Reading a minibinder interface on the bacterial ribosomal protein uL24

The surface this binder covers is a run of β-strands and loops. A few greasy side chains lie in the middle, with a dense scatter of charged ones around them, mostly lysines. The target is uL24, a protein of the large ribosomal subunit in bacteria. The binder is a minibinder of 71 residues, built from short helices. Every structure and every verdict below is a model's prediction, not a laboratory measurement.

Target sequence: MALARIKKGDTVQVISGREKGKTGKILAIITKKERALVEHLNMIKRHTRPQSQTKTGGIIEKEAALPLSVMMPFCSKCKKGVRVSAKILKDHSKTRICAKCGENLDSKK

Starting binder: GDEEYEDLVELIVEIYENIGDGEDELLEELRRRFGRIRAVRRFIRRARRARSAIELYEIMKDFIYRYLQAQ

Predicted starting complex, target first:
Amino acid sequence: MALARIKKGDTVQVISGREKGKTGKILAIITKKERALVEHLNMIKRHTRPQSQTKTGGIIEKEAALPLSVMMPFCSKCKKGVRVSAKILKDHSKTRICAKCGENLDSKK
Amino acid sequence: GDEEYEDLVELIVEIYENIGDGEDELLEELRRRFGRIRAVRRFIRRARRARSAIELYEIMKDFIYRYLQAQ
């Protein structure tokens, strides 16, 4: 299985588009569409209608999915989104490291 | 395994995107396809009891954070 650049639970930084520069935690990755929901980013307002006498409607604000291509995993040491490299461990498994500083991006998950 | 998890995530996100706009049908599909999973049954039960779209939104975030992130 190829090593994913961005994983669930990552903090990411948006590197292009209207959300550029903002950071947030990955809520869910929609792998087949190459998109993700990022907490508090790309917020949209949705008008909802009542669905029953006991379920009221209203206006909610929720995240809309962003393409994975506009984000990079956040490196806490570099304090920014970074490119990742794969490092092959002694047991032949792969881990993600920050291409800039070498910090292990998988060690604290 | 991984395809089943990805299918679950896709359906959960679809429900999230459709809060207040026909999510009941998607919740039934979730029950049919993934209802063998206890955490999913609990989520559906909570979602159906929600009194507002705002409450459903909070239930969805809790499920995503506690269950999907843990997988």

On the target, the greasy spots are L27, I30, L37 and I60. Around them sit K8, K32, R46 and K62, with the acids E39 and E63 among them. The binder lays two helices across this patch. Helix 1 brings D7, V13, Y16 and E17, and helix 4 brings A53, Y57, K61, I64 and Y65. The chain's tail, from L68 to Q71, reaches K8 and the strand beside it. Each mutant below is compared with the parent, the best design so far.

Q: The first mutant carries D21E and R51K. D21, in the loop after helix 1, forms a salt bridge with the target's R46. R51, in the loop before helix 4, holds the target's T56 through its own backbone. Both mutations keep the charge. Does the change of length matter?

A: Hardly. The mutant and the parent come out level in the prediction, and the parent stays. E21 keeps the salt bridge to R46, and K51 keeps its backbone hydrogen bonds to T56. Like charge replacing like charge probably explains the tie.

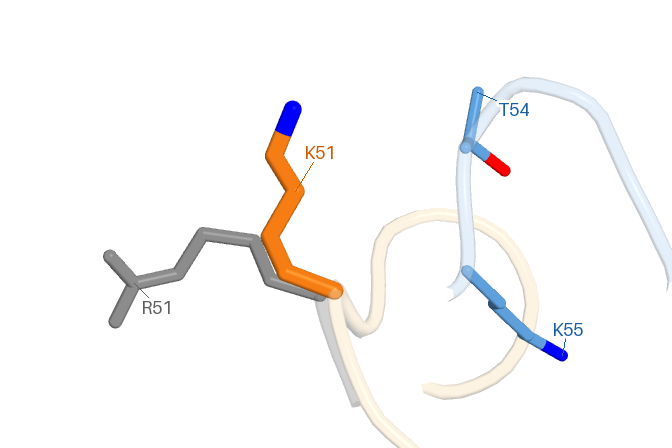
R51K on the binder, near T54 and K55 of the target, with the old side chain in gray, the new one in orange and the target's residues in blue. These views use one predicted model apiece and draw its polar contacts as dashes; only those that persist from model to model count as bonds in the text.

Q: Q69 sits in the tail after helix 4, where its side chain hydrogen-bonds to the target's backbone at G9, I26 and L27. The mutation Q69L gives up all of that polar contact. What does a leucine do here?

A: Predicted affinity rises, and this mutant becomes the parent. L69 now rests against the target's K8 and L27, while K61 gains a salt bridge to E63. As Q69L is the only mutation, the gain is its own. A likely reason is that a greasy side chain suits L27 better than a polar one.

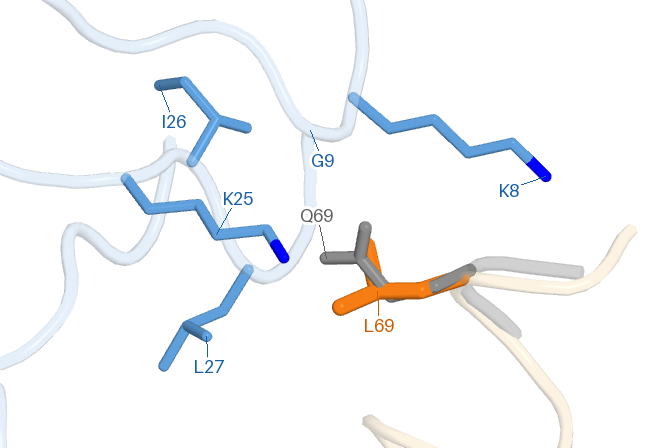
Q69L beside the target's K8, G9, K25, I26 and L27.

Q: R51 holds T56 with its backbone, and its side chain has no listed contact of its own. The mutation R51F swaps a long positive side chain for an aromatic ring. Is the side chain free to change?

A: Not to this one, since the mutant comes out behind the parent in the prediction. One backbone-to-backbone hydrogen bond with T56 survives, and the ring finds no new partner. A greasy ring may simply suit this loop less well than a charged, polar side chain.

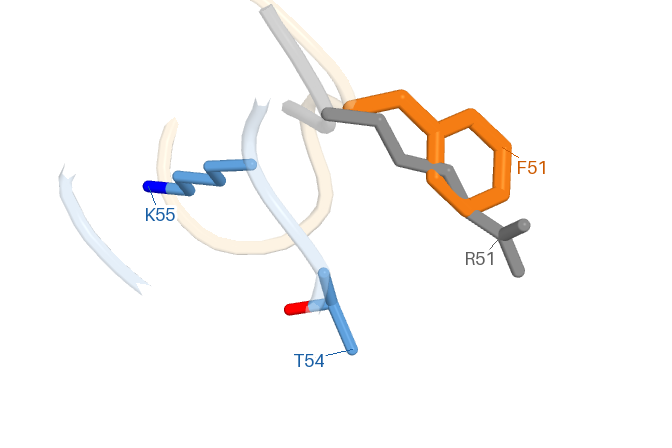
R51F near the target's T54 and K55.

Q: Two mutations come together, A47L and L68Q. A47, in helix 3, only grazes the target's K55. L68, near the end of helix 4, gives K8 a hydrogen bond from its backbone, and its side chain has no listed contact. How much can rest on two such quiet positions?

A: A great deal, it seems: predicted affinity falls sharply, and the parent stays. L47 touches nothing on the target. Q68 does lie against K8 and L27, but the neighboring L69 loses its hold on L27. The two mutations can't be told apart here, though polar Q68 may be crowding out a better greasy contact.

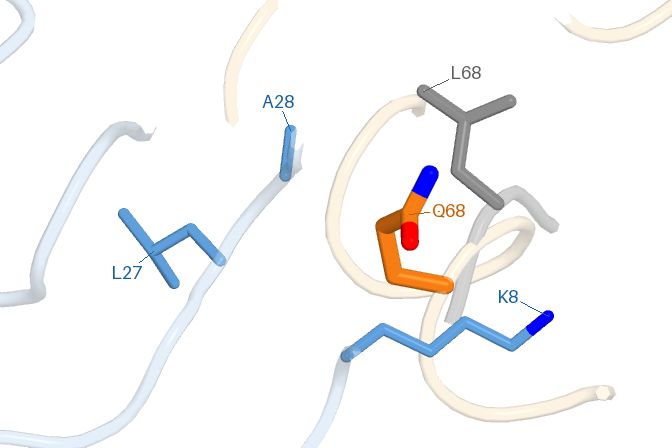
L68Q beside the target's K8, L27 and A28.

Q: The next mutant joins V13I to L69N. V13, on helix 1, nestles against the target's I30 and L37. L69 rests on K8 and L27. One mutation adds a little grease, and the other replaces grease with a polar amide. Where does the balance fall?

A: Below the parent, which is kept. I13 now meets A28 and I30 but no longer L37. N69 makes a side-chain hydrogen bond to the backbone of L27 in place of its packing. Y57 and Y65 pick up extra contacts without rescuing the prediction. Losing the greasy contact at 69 may be part of the cost, but the pair hides each share.

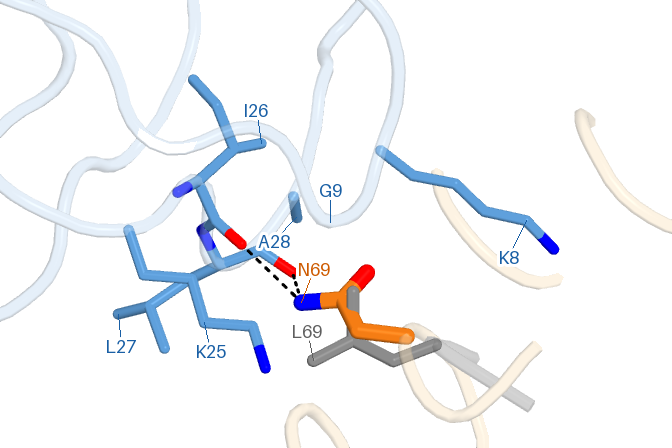
L69N beside the target's K8, G9, K25, I26, L27 and A28.

Q: Y16, in the middle of helix 1, lies against the target's L37 and K62 and hydrogen-bonds to E63. I59, on helix 4, has no lasting contact with the target. The mutations are Y16H and I59V. Can a smaller ring do the tyrosine's work?

A: The prediction puts this mutant ahead, and it becomes the parent. H16 still rests on L37, and its side chain hydrogen-bonds to the backbone of E63. Y57 also gains a hydrogen bond to E63, while E17 loses one to R46. Histidine is both aromatic and polar, which may suit a spot between a leucine and an acid, but I59V could share the credit.

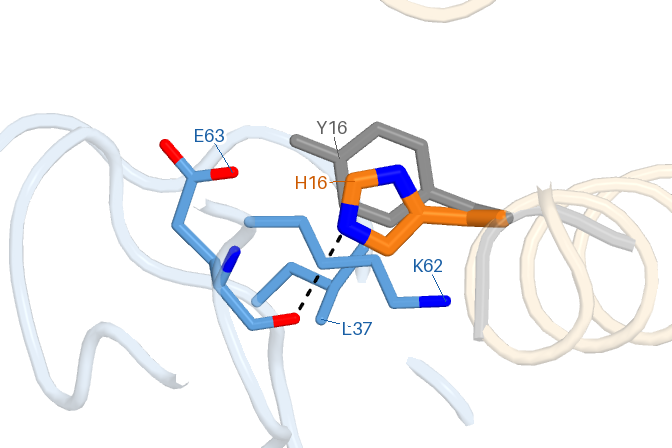
Y16H beside the target's L37, K62 and E63.

Q: I19 closes helix 1 at the loop and lightly brushes the target's T48, I60 and K62. The mutation I19Q puts a polar side chain there. Does the interface miss the isoleucine?

A: No clear difference appears, and the parent stays. Q19 leans on K62 and hydrogen-bonds to it through its backbone. Nearby, E17 gains bonds to R46 and A65, while E10 gives up its salt bridge with K32. The isoleucine's contact was light, which may be why so little changes.

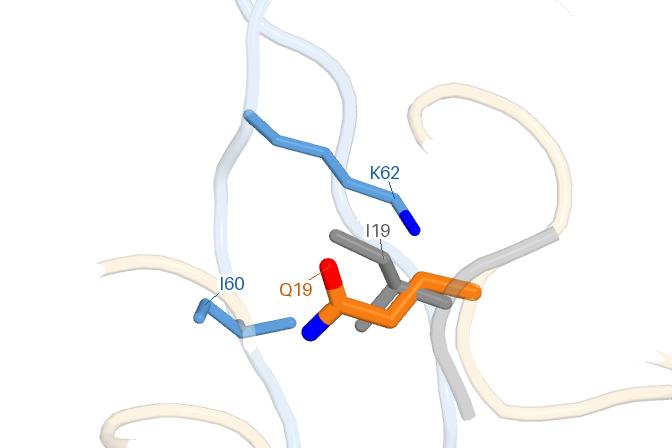
I19Q beside the target's I60 and K62.

Q: Here G20A meets Y65Q. G20, in the loop after helix 1, brushes T48, R49 and Q51 of the target. Y65, on helix 4, covers K25, L27 and E39 and also hydrogen-bonds to E39. Is that hydrogen bond enough without the ring?

A: Apparently not, as predicted affinity falls and the parent stays. Q65 keeps the bond to E39 but loses all the packing, while A20 settles against T48. The lost aromatic surface is a plausible cause, though G20A is not ruled out.

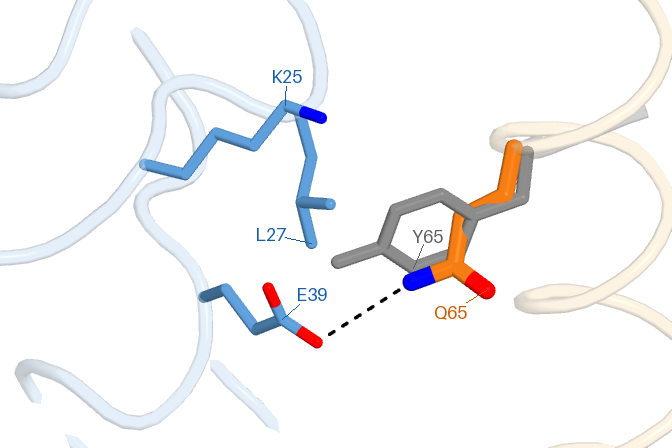
Y65Q beside the target's K25, L27 and E39.

Q: I19W and R51F arrive together. I19 has only its light touch on T48, I60 and K62, and R51 has its backbone hold on T56. What does a large ring at each place bring?

A: A steep drop in the prediction, so the parent is kept. W19 does cover I60 and K62, and F51 keeps one backbone bond to T56. R51F already came out behind on its own, so it may account for part of the fall, but the contacts do not explain its size.

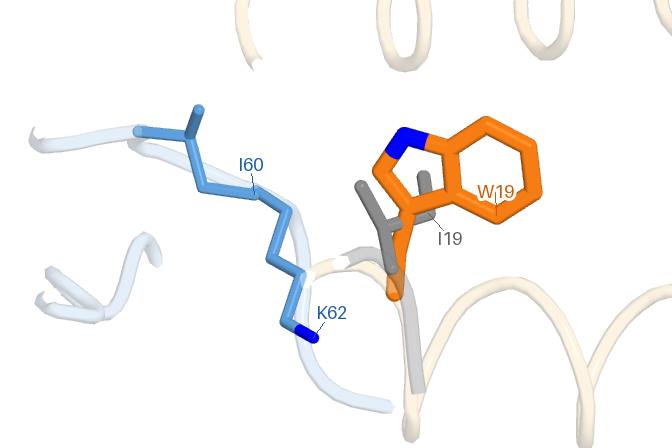
I19W beside the target's I60 and K62.

Q: E6, near the start of helix 1, rests against the target's T31. D24, at helix 2, grazes Q51 and K55. The mutations E6R and D24P remove two negative charges from a binder that faces many lysines. Does that hurt?

A: Not visibly: mutant and parent are about even, and the parent stays. R6 and P24 each keep only a faint contact, while E10 now lies against K32. Both old contacts were slight, so the interface may depend little on either.

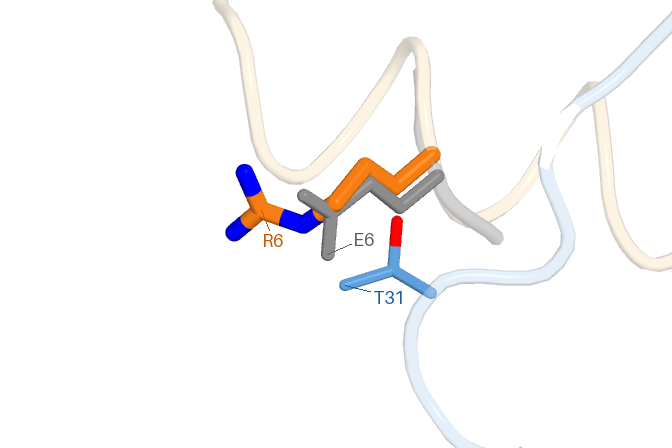
E6R beside the target's T31.

Q: I19S shrinks the side chain at the end of helix 1. A53E puts a charge on helix 4 where a small alanine sits against the target's T48 and I60. How does the pair fare?

A: It comes out behind the parent, which stays. S19 hydrogen-bonds to K62, and E53 still lies against T48 and I60, but E17 loses its backbone bond to K62. A negative charge pressed against an isoleucine is a likely burden, though I19S may contribute.

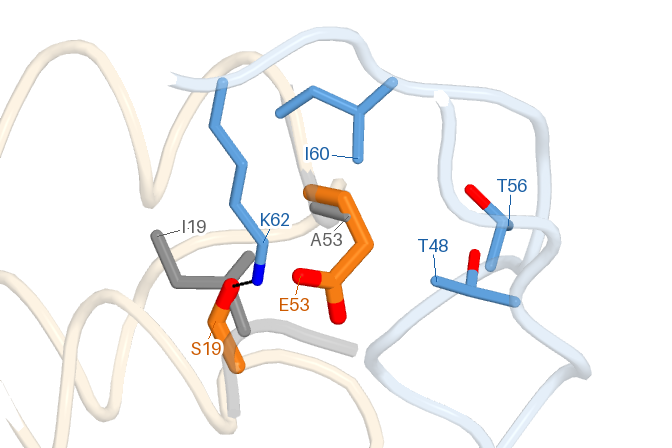
A53E and I19S beside the target's T48, T56, I60 and K62.

Q: V13I returns, now with A50S. V13 sits against I30 and L37 of the target, and A50, in the loop before helix 4, just grazes K55. Is one extra carbon on helix 1 welcome in this setting?

A: The prediction says no, placing the mutant behind the parent. I13 keeps I30 and L37 and even adds A28, while S50 still only grazes K55. More contact brings no gain. The added bulk may fit poorly, but the contacts don't show it.

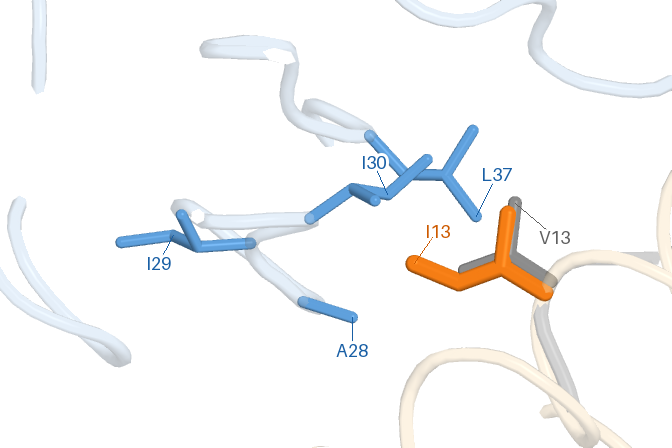
V13I beside the target's A28, I29, I30 and L37.

Q: L68 offers the target only a backbone hydrogen bond to K8. The single mutation L68W gives it a much larger side chain, able to reach further. Does the extra reach pay?

A: Predicted affinity falls heavily, and the parent stays. Yet W68 gains plenty: it lies on K8 and A28 and hydrogen-bonds to the backbone of L27. Meanwhile K61 loses its packing on E39, and Q71 its bond to K8. The ring is perhaps too large for this spot, and its new contacts do not make up for that.

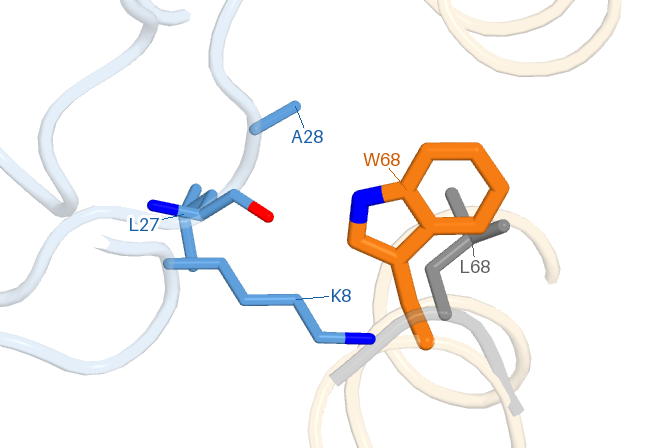
L68W beside the target's K8, L27 and A28.

Q: R51K was first seen beside D21E. Now it stands alone on the current parent, where R51 still holds T56 through its backbone. What does it do by itself?

A: It matches the parent, which stays. This time K51 is modelled just grazing K55, without the bonds to T56, and the prediction hardly moves. Keeping the positive charge may matter more here than those bonds.

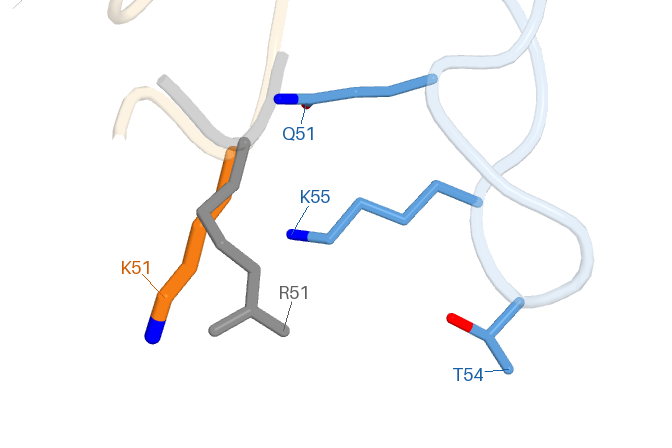
R51K near the target's Q51, T54 and K55.

Q: I19F tests a ring at position 19 with nothing else changed. The isoleucine brushes T48, I60 and K62. Does a firmer greasy contact help?

A: The mutant falls behind, and the parent is kept. F19 rests on I60 and K62 and adds a backbone hydrogen bond to K62, so the contacts improve while the prediction worsens. A ring this bulky may not suit the end of the helix.

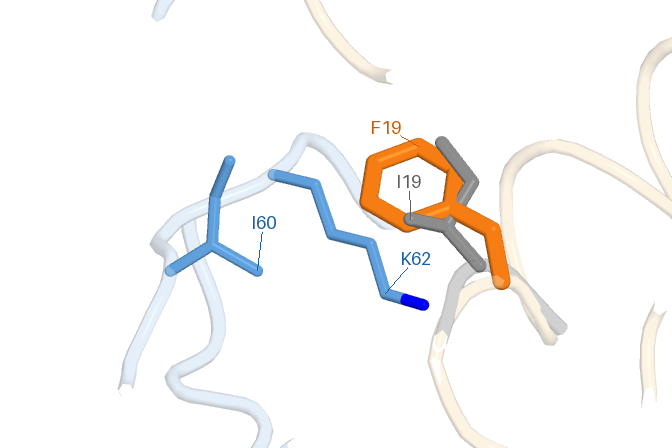
I19F beside the target's I60 and K62.

Q: E6D shortens the acid that rests on T31. K61M removes a positive charge from helix 4, where K61 lies along L27 and E39 and forms salt bridges with E39 and E63. Can the interface spare those bridges?

A: It can, in the prediction: this mutant comes out ahead and becomes the parent. M61 still covers L27 and E39, D6 only grazes T31, and E17 gains a side-chain bond to the backbone of A65. An uncharged, flexible side chain may suit L27 better than lysine does, but E6D came along and may share the credit.

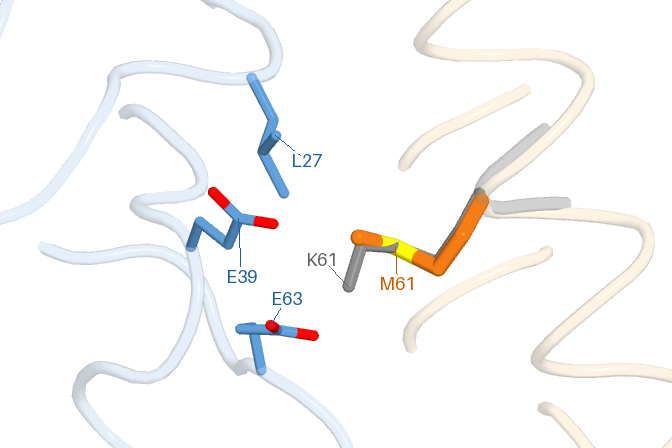
K61M beside the target's L27, E39 and E63.

Q: D7, on helix 1, forms a salt bridge with the target's K32. R66, on helix 4, has no lasting contact with the target. The mutations are D7E and R66N. Does a longer acid hold the lysine as well?

A: It doesn't hold it at all in the model, yet the mutant and the parent are nearly level, and the parent stays. Y5 now rests on K8, while E10 loses I30. That single salt bridge may carry little weight in the prediction.

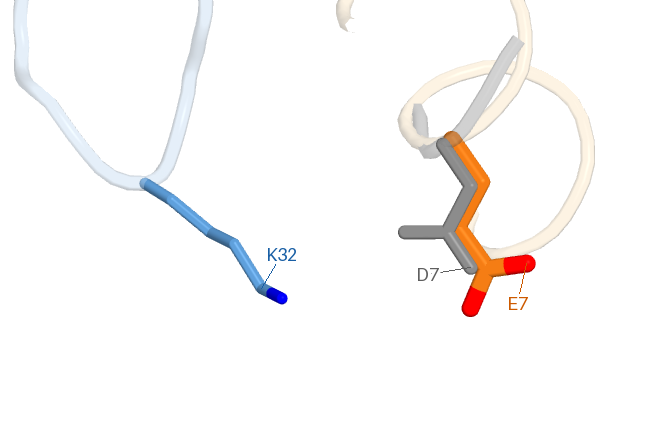
D7E beside the target's K32.

Q: H16Y restores the original tyrosine on helix 1, where H16 touches L37 and hydrogen-bonds to E63. L69D puts an acid in the tail where leucine covers K8 and L27. With lysines so close, might the acid find a partner?

A: It finds only a faint touch on K25, and predicted affinity drops far below the parent, which stays. Y16 keeps L37 and E63 and adds K62, so the visible loss is at 69. A charge is a poor replacement for grease against L27, though the pair leaves the shares unsettled.

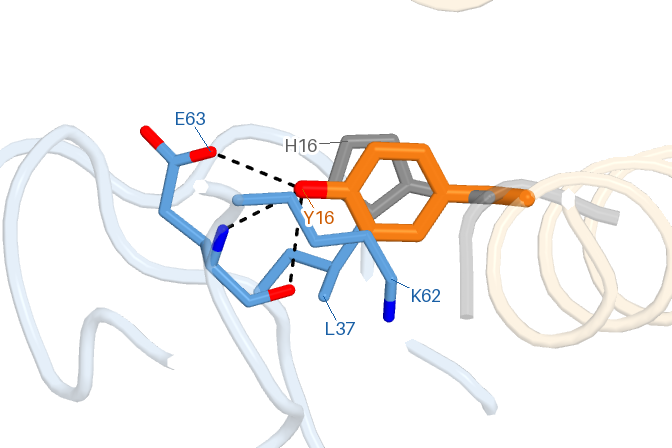
H16Y beside the target's L37, K62 and E63.

The best design is therefore the parent that gained E6D and K61M, on top of Q69L, Y16H and I59V. It comes out far ahead of the starting binder in the prediction.

Final binder: GDEEYDDLVELIVEIHENIGDGEDELLEELRRRFGRIRAVRRFIRRARRARSAIELYEVMMDFIYRYLLAQ

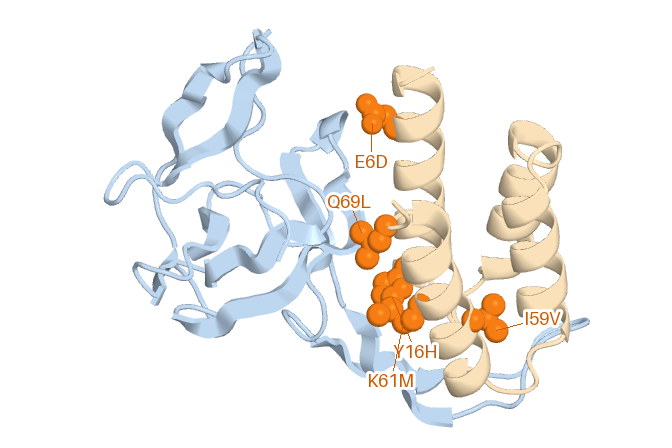
The whole final complex, with the target in pale blue, the binder in pale orange and the side chains that differ from the start as orange spheres.

What do the predictions favor against this target? Above all, they favor greasy or aromatic cover over L27. Leucine at 69 has the clearest support, because it gained alone, while asparagine and aspartate there fell behind in company. Y65 seems worth keeping for its ring as well as its hydrogen bond, and methionine at 61 looks promising, though each was tested only alongside another mutation. Leucine at 68 should stay: tryptophan alone cost a great deal, and glutamine did so in a pair.

On helix 1, valine at 13 is favored over isoleucine, which fell behind in two different pairs. Histidine at 16 looks better than tyrosine against L37 and E63, though neither swap was tested alone. Position 19 accepts isoleucine or glutamine but not phenylalanine. Position 51 accepts arginine or lysine but not phenylalanine, and a small residue at 53 seems safer than an acid against I60.

Acids facing the target's lysines and R46 make sense by charge, but changes at 6, 7 and 24 left the prediction about level, so no single one looks essential. The thing to avoid is adding bulk just to gain contacts: F19 and W68 both touched more of the target and still came out behind.